The site on this target, a large polyvalent protein-associated domain-containing protein, poses a mixed chemical problem. Aromatic rings lie beside acidic and polar side chains across its loops and strands, so a binder has to cover hydrophobic surface without leaving polar groups buried and unpaired.

Target sequence: MKKWVENKELYGAVVHTLVFGHHGEDPEVIVALFRDSEGDWFTTSNVLNTYWDLLTGKEVCEHDAKMMVEEMVYDHFADEKRYYEEICEEFDNAGGE

Starting antibody Fv: VH: QVQLQESGPGLVKPSETLSLTCTVSGFSLDNAEYHWVRQAPGKGLEWLGVIDYDGDVYYNTPFTSRLTISVDTSKNQFSLKLSSVTAADTAVYYCARLDDPSTLHWGQGTLVTVSS VL: EIVLTQSPDFQSVTPKEKVTITCRASQSVNSNAHWYQQKPDQSPKLLIKHANTLESGIPSRFSGSGSGTDFTLTINSLEAEDAATYYCQQRYKLPFTFGQGTKLEIK

Structure prediction before any mutation:
């Protein structure tokens, strides 16, 4: 189950962290989202392989910035799913999923 | 005003461990990111590693076996240790703090010479 | 690792002329590229952050442009104090890397 948490700070401001809850395990951190003092939004993520990369500029609200991040995460894992399905098809005659 | 000051011995013998400390004033180490960068005489800048806001440490690939970056929040200091040094490790070593994901504030740098 | 290649390595320039320095990344760094000035025996000084944003306190004759793989630092109407070595840096992906530097001298 995905959720946003705000339990970390950077430079005196809140870091918005997207986490996935795995069954029986601690939540996995997927992306950290941060709004700097000038209002620009940045991400850092081992999953997306970014380090405080500029996501979007001023005037984008927190809700829309989070939606942008969620879309990026979805696209990343959708690509990975397609890749691993292709691998499984190489081993299966049925071309299964 | 944030100030960073590198300190440590200026001369290290080959095969020994280079050890440096960066003292930060004006801010707590908590909830910020800190980097080490070096520059061999007459050469370009080389990034060595970072300790991120969450306390995780990342090293540049050639240094993963020799480099240790650590922090002592009670002294407001972070440290660099580079083992098994050679003459190629002679450089000015800089510590730096990342302010808002945009700006590195650099220390003055300290020259470390690796020589017999 | 993302390699940054600057051009030129060295340039000798007459005061008040326009200077252009380029930085090309081996793969996209989006806009997470930065420009530094370094004078002899000094720490690097940030000029341009995130490709095109001028750092506070830096003269307006400096500007930056580009995104993706191609970035440009421009000095309009060069001043004598601009003689220095200039570096680009990417902080898009670990490990962070610098360009090899461009040394700028005054004729």
């Amino acid at each position: 189950m995905k959720k946003w948490v705000e339990n970390k700070e950077l430079y005196g401001a809140v870091v918005h962290t997207l986490v996935f809850g795995h069954h029986g395990e601690d939540p996995e951190v997927i992306v950290a989202l941060f709004r700097d003092s000038e209002g620009d939004w940045f991400t850092t993520s081992n999953v997306l392989n970014t380090y405080w990369d500029l996501l979007t500029g001023k005037e984008v609200c927190e809700h829309d910035a989070k939606m942008m991040v969620e879309e990026m995460v979805y696209d990343h894992f959708a690509d990975e799913k397609r890749y691993y399905e292709e691998i499984c098809e190489e081993f299966d005659n049925a071309g299964g999923e | 005003q944030v100030q960073l000051q590198e300190s440590g011995p200026g001369l290290v013998k080959p095969s020994e461990t280079l050890s440096l400390t960066c003292t930060v004033s004006g801010f707590s180490l908590d909830n910020a990111e800190y980097h080490w960068v070096r520059q061999a005489p007459g050469k370009g800048l080389e990034w060595l590693g970072v300790i991120d806001y969450d306390g995780d440490v990342y090293y540049n690939t050639p240094f993963t076996s020799r480099l240790t970056i650590s922090v002592d929040t009670s002294k407001n200091q972070f440290s660099l240790k580079l083992s098994s040094v050679t003459a190629a490790d002679t450089a000015v070593y800089y510590c730096a703090r990342l302010d808002d994901p945009s700006t590195l504030h650099w220390g003055q740098g300290t020259l470390v010479t690796v020589s017999s | 690792e993302i390699v940054l290649t600057q051009s030129p390595d060295f340039q000798s320039v007459t005061p008040k002329e326009k200077v252009t320095i380029t930085c090309r990344a081996s793969q996209s760094v989006n806009s997470n590229a930065h420009w530094y000035q370094q004078k002899p025996d000094q720490s690097p000084k940030l000029l341009i952050k995130h490709a095109n944003t001028l750092e506070s306190g830096i003269p307006s004759r400096f500007s930056g442009s580009g995104s993706g793989t191609d970035f440009t630092l421009t000095i309009n109407s060069l001043e004598a104090e601009d003689a220095a070595t200039y570096y680009c840096q990417q902080r898009y992906k670990l490990p962070f890397t610098f360009g090899q530097g461009t040394k700028l001298e005054i004729k």

Binder residues are marked HC (heavy chain) or LC (light chain), and unmarked residues are the target's. Numbering is sequential along each chain. All structures and outcomes here are computed predictions, not measurements.

## Variant 1: HC Y53D

With HC Y53D in place, the target is predicted to be engaged less well than by the starting design. The CDR-H2 tyrosine rests against target L10 and W52, whereas the aspartate variant cannot be placed reliably. A short, charged side chain is probably a poor partner for these hydrophobic residues, and the tyrosine stays.

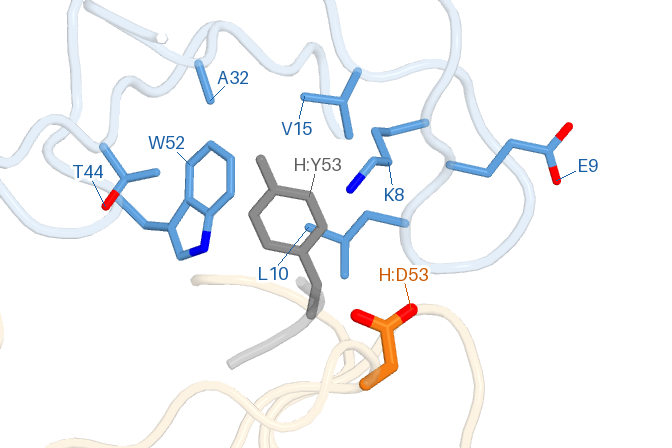
HC Y53D overlaid on the earlier pose, with the old side chain gray, the new one orange, and target residues including K8, L10 and W52 blue. Dashes in these pictures mark polar contacts in a single prediction; only those that persist from model to model count as bonds in the text.

## Variant 2: LC F96L

I'd call LC F96L a big winner for predicted binding, and it is carried forward. Both side chains at this CDR-L3 position lie against target Y51. With leucine, HC H35 also touches and hydrogen-bonds to Y51, while target Y11 trades contact with HC P101 for HC R97. The smaller hydrophobe may let Y51 settle better between the chains.

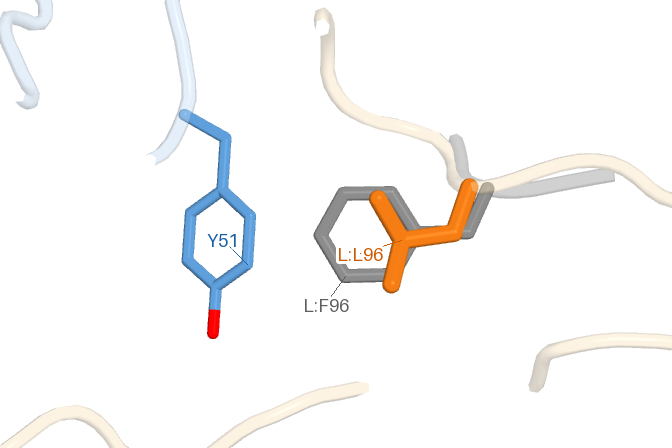
LC F96L beside target Y51.

## Variant 3: HC A32G

Predicted binding after HC A32G is about the same. The CDR-H1 alanine only grazes target L10, and glycine is similarly marginal against L10 and Y11. New contacts from HC L98 to target Y51 and from HC D100 to target S37 bring no evident benefit, so alanine is retained.

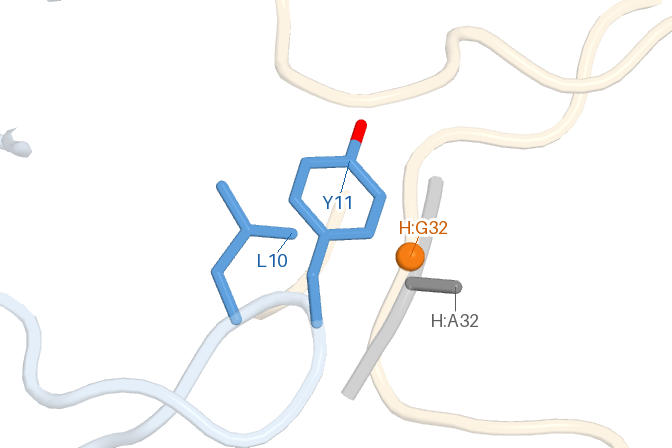
HC A32G with target L10 and Y11.

## Variant 4: HC L98F

The way I see it, HC L98F is a gain for predicted binding. Leucine in CDR-H3 hardly reaches target Y51 and W52, while phenylalanine packs against W52, plausibly because its larger ring spans the gap. HC N31 and HC E33 also rearrange around target Y11, with HC E33 moving a hydrogen bond there from W52. The substitution joins LC F96L in the best design so far.

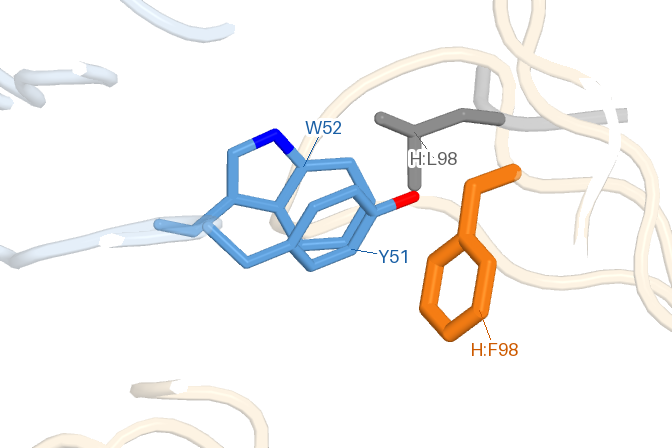
HC L98F near target Y51 and W52.

## Variant 5: HC P101A

Engineered into the best design so far, HC P101A is expected to loosen binding greatly, and it is dropped. This CDR-H3 proline nestles among target Y11, F34, F42 and W52. The alanine variant has no trustworthy modelled arrangement, but it may lack both the ring's packing and its restraint on the loop.

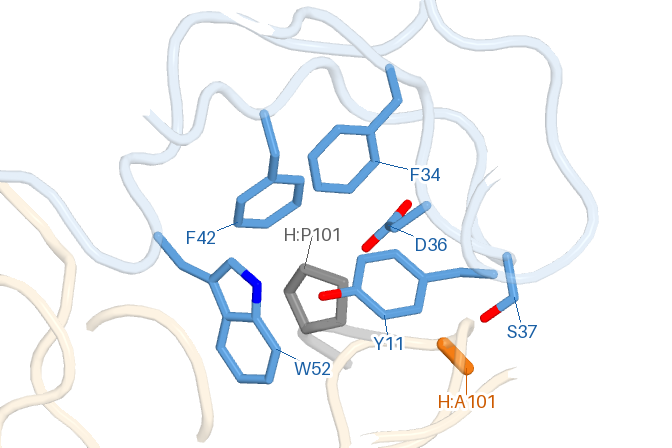
HC P101A overlaid on the earlier pose, among target Y11, F34, F42 and W52.

## Variant 6: LC N32S

With LC N32S in place, modelled engagement is far poorer than for the best design so far. The CDR-L1 asparagine hydrogen-bonds to target D53 and the backbone of L54, while serine merely brushes D53. Serine is polar too, but seems too short to make these bonds, so asparagine stays.

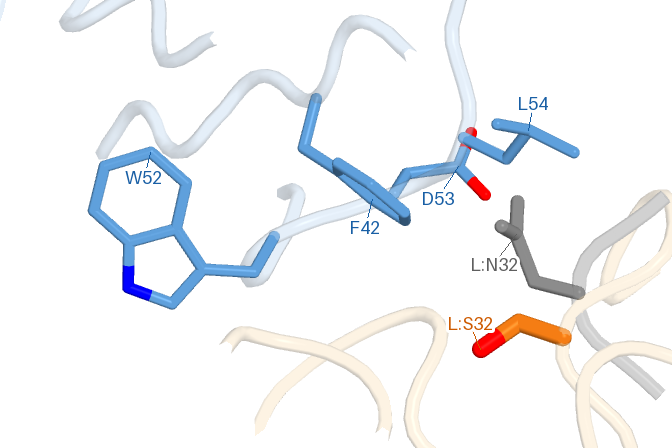
LC N32S with target F42, W52, D53 and L54.

## Variant 7: LC K93S

I'd call LC K93S a heavy loser for predicted binding, and it is not kept. The CDR-L3 lysine only skims target L48, N49 and Y51, and serine actually sits more closely against N49. Heavy-chain contacts around target Y11 shift as well, but the contacts do not explain so large a loss.

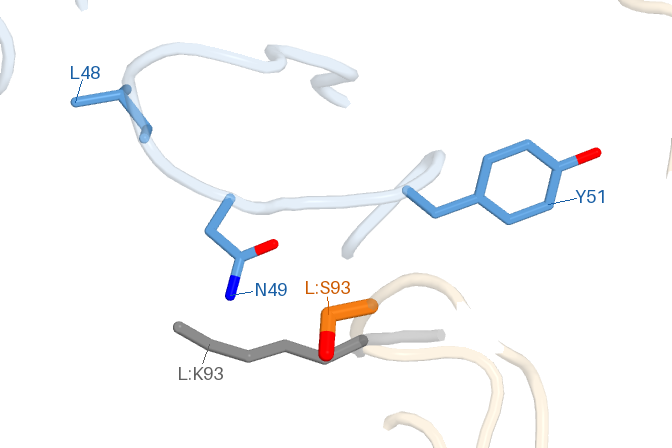
LC K93S near target L48, N49 and Y51.

## Variant 8: HC D100L

Computed binding after HC D100L is much weaker, so the aspartate remains. In CDR-H3 it sits close to the like charge of target D36, yet contacts Y11 and hydrogen-bonds to both the side chain and backbone of S37. Leucine lies against Y11 and W52 but cannot make those bonds, which apparently matter more than relieving the repulsion.

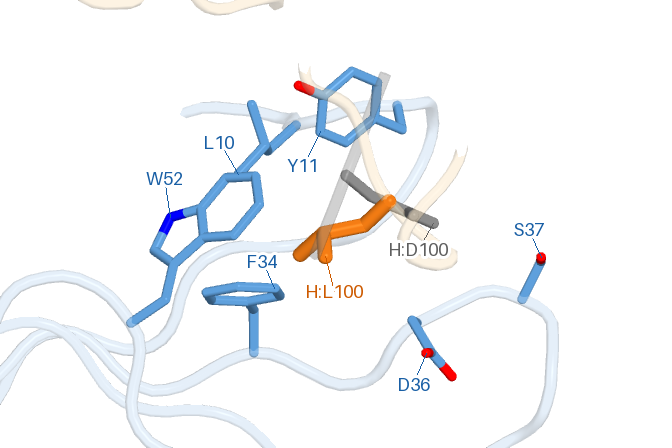
HC D100L with target Y11, D36, S37 and W52.

## Variant 9: LC R91F

The way I see it, LC R91F is a large loss for predicted binding, and it is set aside. Phenylalanine preserves the CDR-L3 arginine's packing and backbone hydrogen bond with target W52, so the local contacts offer no explanation. Elsewhere, LC E55 comes near the like-charged target E38. Losing a positive charge beside an acidic surface may contribute.

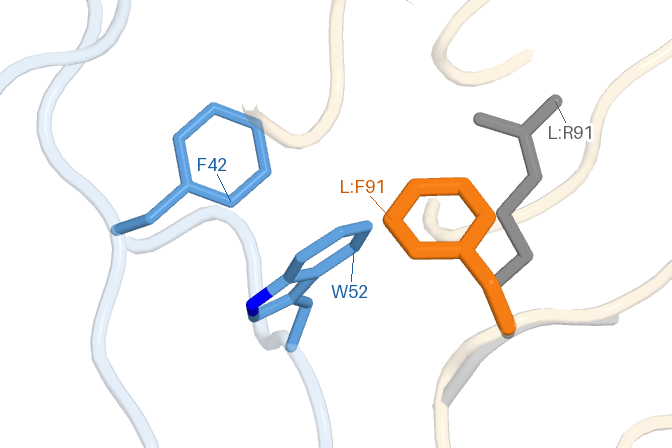
LC R91F beside target F42 and W52.

## Variant 10: HC P101E

Built into the best design so far, HC P101E sharply loosens predicted binding and is discarded. No dependable placement emerges for this variant. Glutamate would bring a charge into the aromatic cluster that proline occupies, probably at a high cost in shedding water.

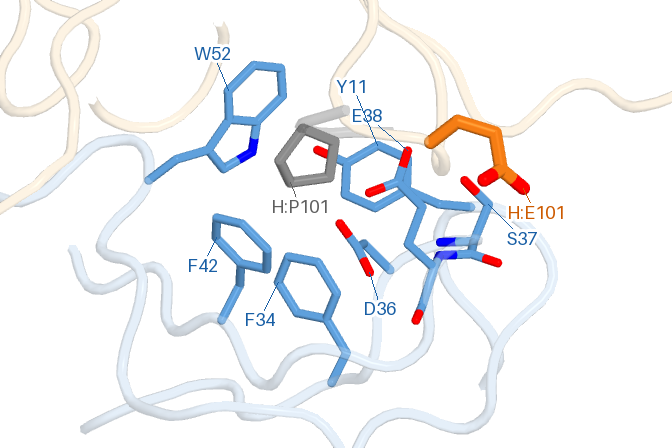
HC P101E overlaid on the earlier pose, near target Y11, F34, D36, F42 and W52.

## Variant 11: HC V50I

With HC V50I in place, the target is predicted to be engaged about as well as before, and valine stays. The longer CDR-H2 side chain turns a glancing contact with target Y51 into packing, while HC N31 loses its contact with target L10 and its bond to the Y11 backbone. These changes may cancel, or each may matter little.

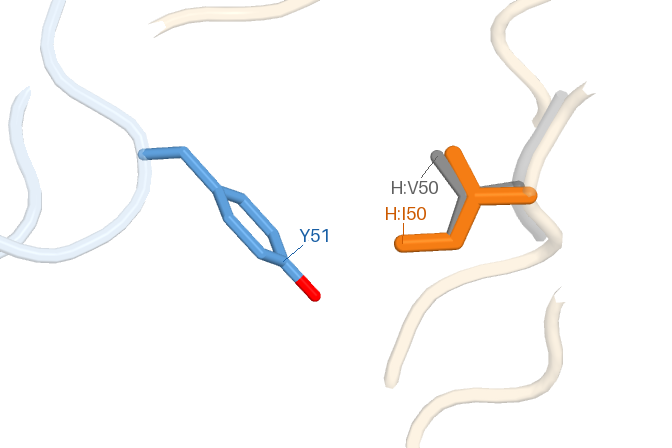
HC V50I next to target Y51.

## Variant 12: HC P101I

I'd call HC P101I a loser for predicted binding by a wide margin, and proline is kept. Isoleucine is hydrophobic, yet it yields no reliable fit in place of proline's aromatic contacts. Taken with alanine and glutamate, this suggests that the position depends on proline's compact ring or backbone geometry.

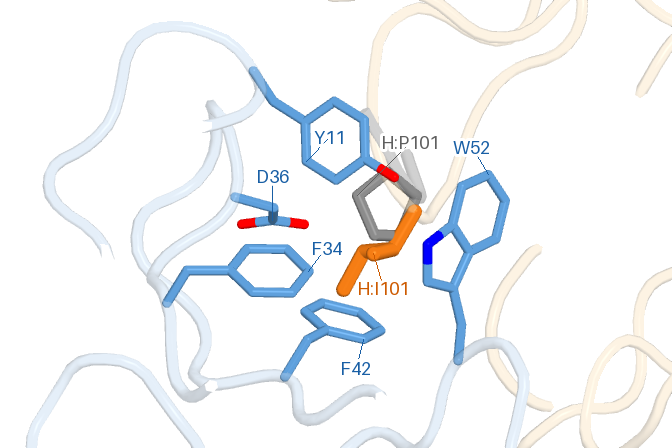
HC P101I overlaid on the earlier pose, with target Y11, F34, F42 and W52.

## Variant 13: LC N32G

Binding after LC N32G is expected to be far weaker, and the substitution is dropped. Glycine scarcely meets target D53, and the asparagine's hydrogen bonds to D53 and L54 disappear. As with serine, the likely cause is the missing amide.

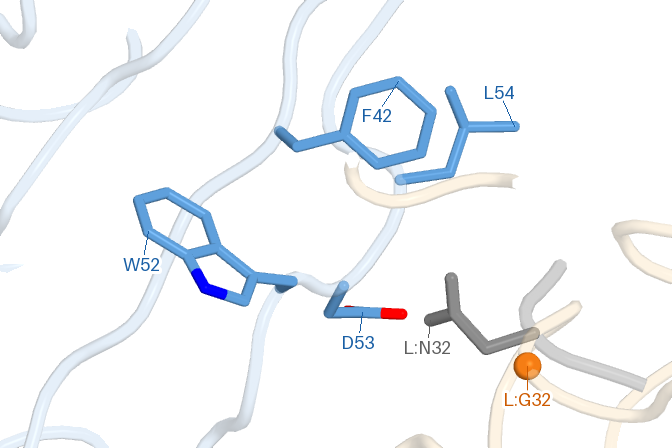
LC N32G near target W52, D53 and L54.

## Variant 14: LC R91D

The way I see it, LC R91D is a major loss for modelled binding, so arginine remains. The packing and backbone bond with target W52 vanish, leaving a faint contact with Y51. An acid probably suits this acidic site poorly. Both replacements here remove a long, positive side chain, though charge and shape are not separated.

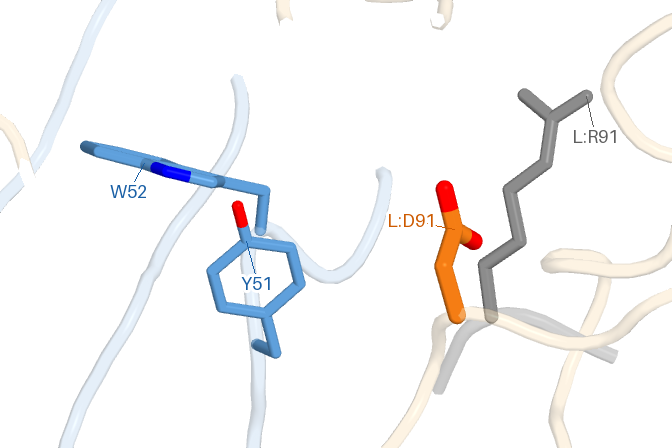
LC R91D with target Y51 and W52.

## Variant 15: LC L94R

Introduced into the best design so far, LC L94R greatly loosens predicted binding and is not adopted. Arginine keeps the CDR-L3 leucine's contact with target Y51 and adds a hydrogen bond to target N46, but HC N31 and HC E33 lose their bonds to target Y11. Accommodating a long, charged side chain may disturb the wider interface.

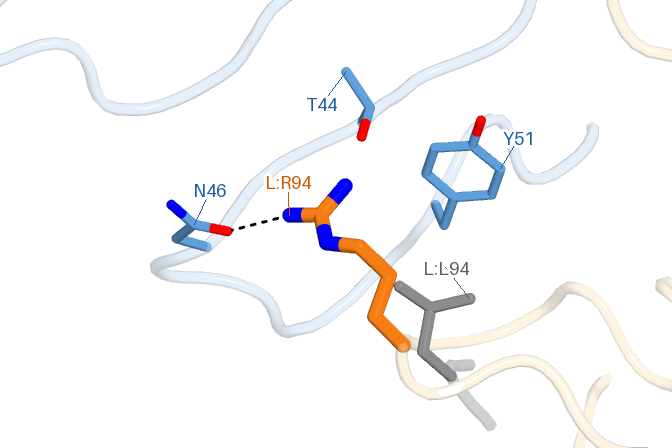
LC L94R among target T44, N46 and Y51.

## What the predictions favor

The best design overall combines LC F96L/HC L98F and is predicted to bind far better than the start.

Final sequences: VH: QVQLQESGPGLVKPSETLSLTCTVSGFSLDNAEYHWVRQAPGKGLEWLGVIDYDGDVYYNTPFTSRLTISVDTSKNQFSLKLSSVTAADTAVYYCARFDDPSTLHWGQGTLVTVSS VL: EIVLTQSPDFQSVTPKEKVTITCRASQSVNSNAHWYQQKPDQSPKLLIKHANTLESGIPSRFSGSGSGTDFTLTINSLEAEDAATYYCQQRYKLPLTFGQGTKLEIK

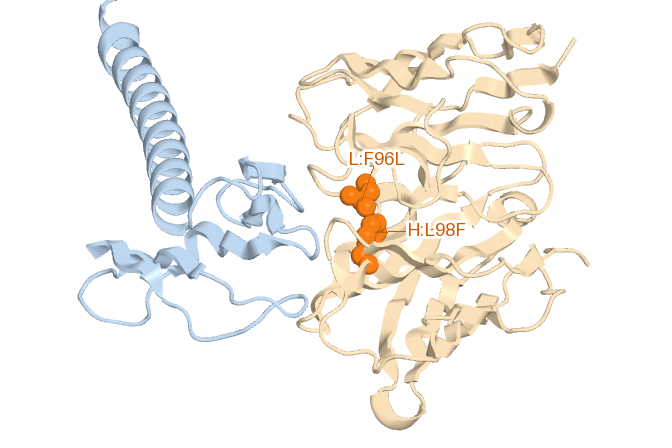
The final complex, with the target pale blue, the binder pale orange and the substituted side chains as orange spheres.

The predictions favor hydrophobic side chains sized to the target's aromatics: leucine at LC 96 and LC 94 against Y51, phenylalanine at HC 98 against W52, tyrosine at HC 53 against L10, and proline at HC 101 among Y11, F34, F42 and W52.

Around these, they favor an amide at LC 32 for target D53 and L54, and aspartate at HC 100 for target S37. LC R91 and LC K93 are also preferred, for less certain reasons. HC E33 and HC H35 hydrogen-bond to target Y51, and LC K49 pairs with target E38, although these positions are untested.

The predictions argue against putting charges on the hydrophobic contacts, shortening LC N32, or exchanging HC D100's hydrogen bonds for packing. Small size changes at HC 32 and HC 50 offer little.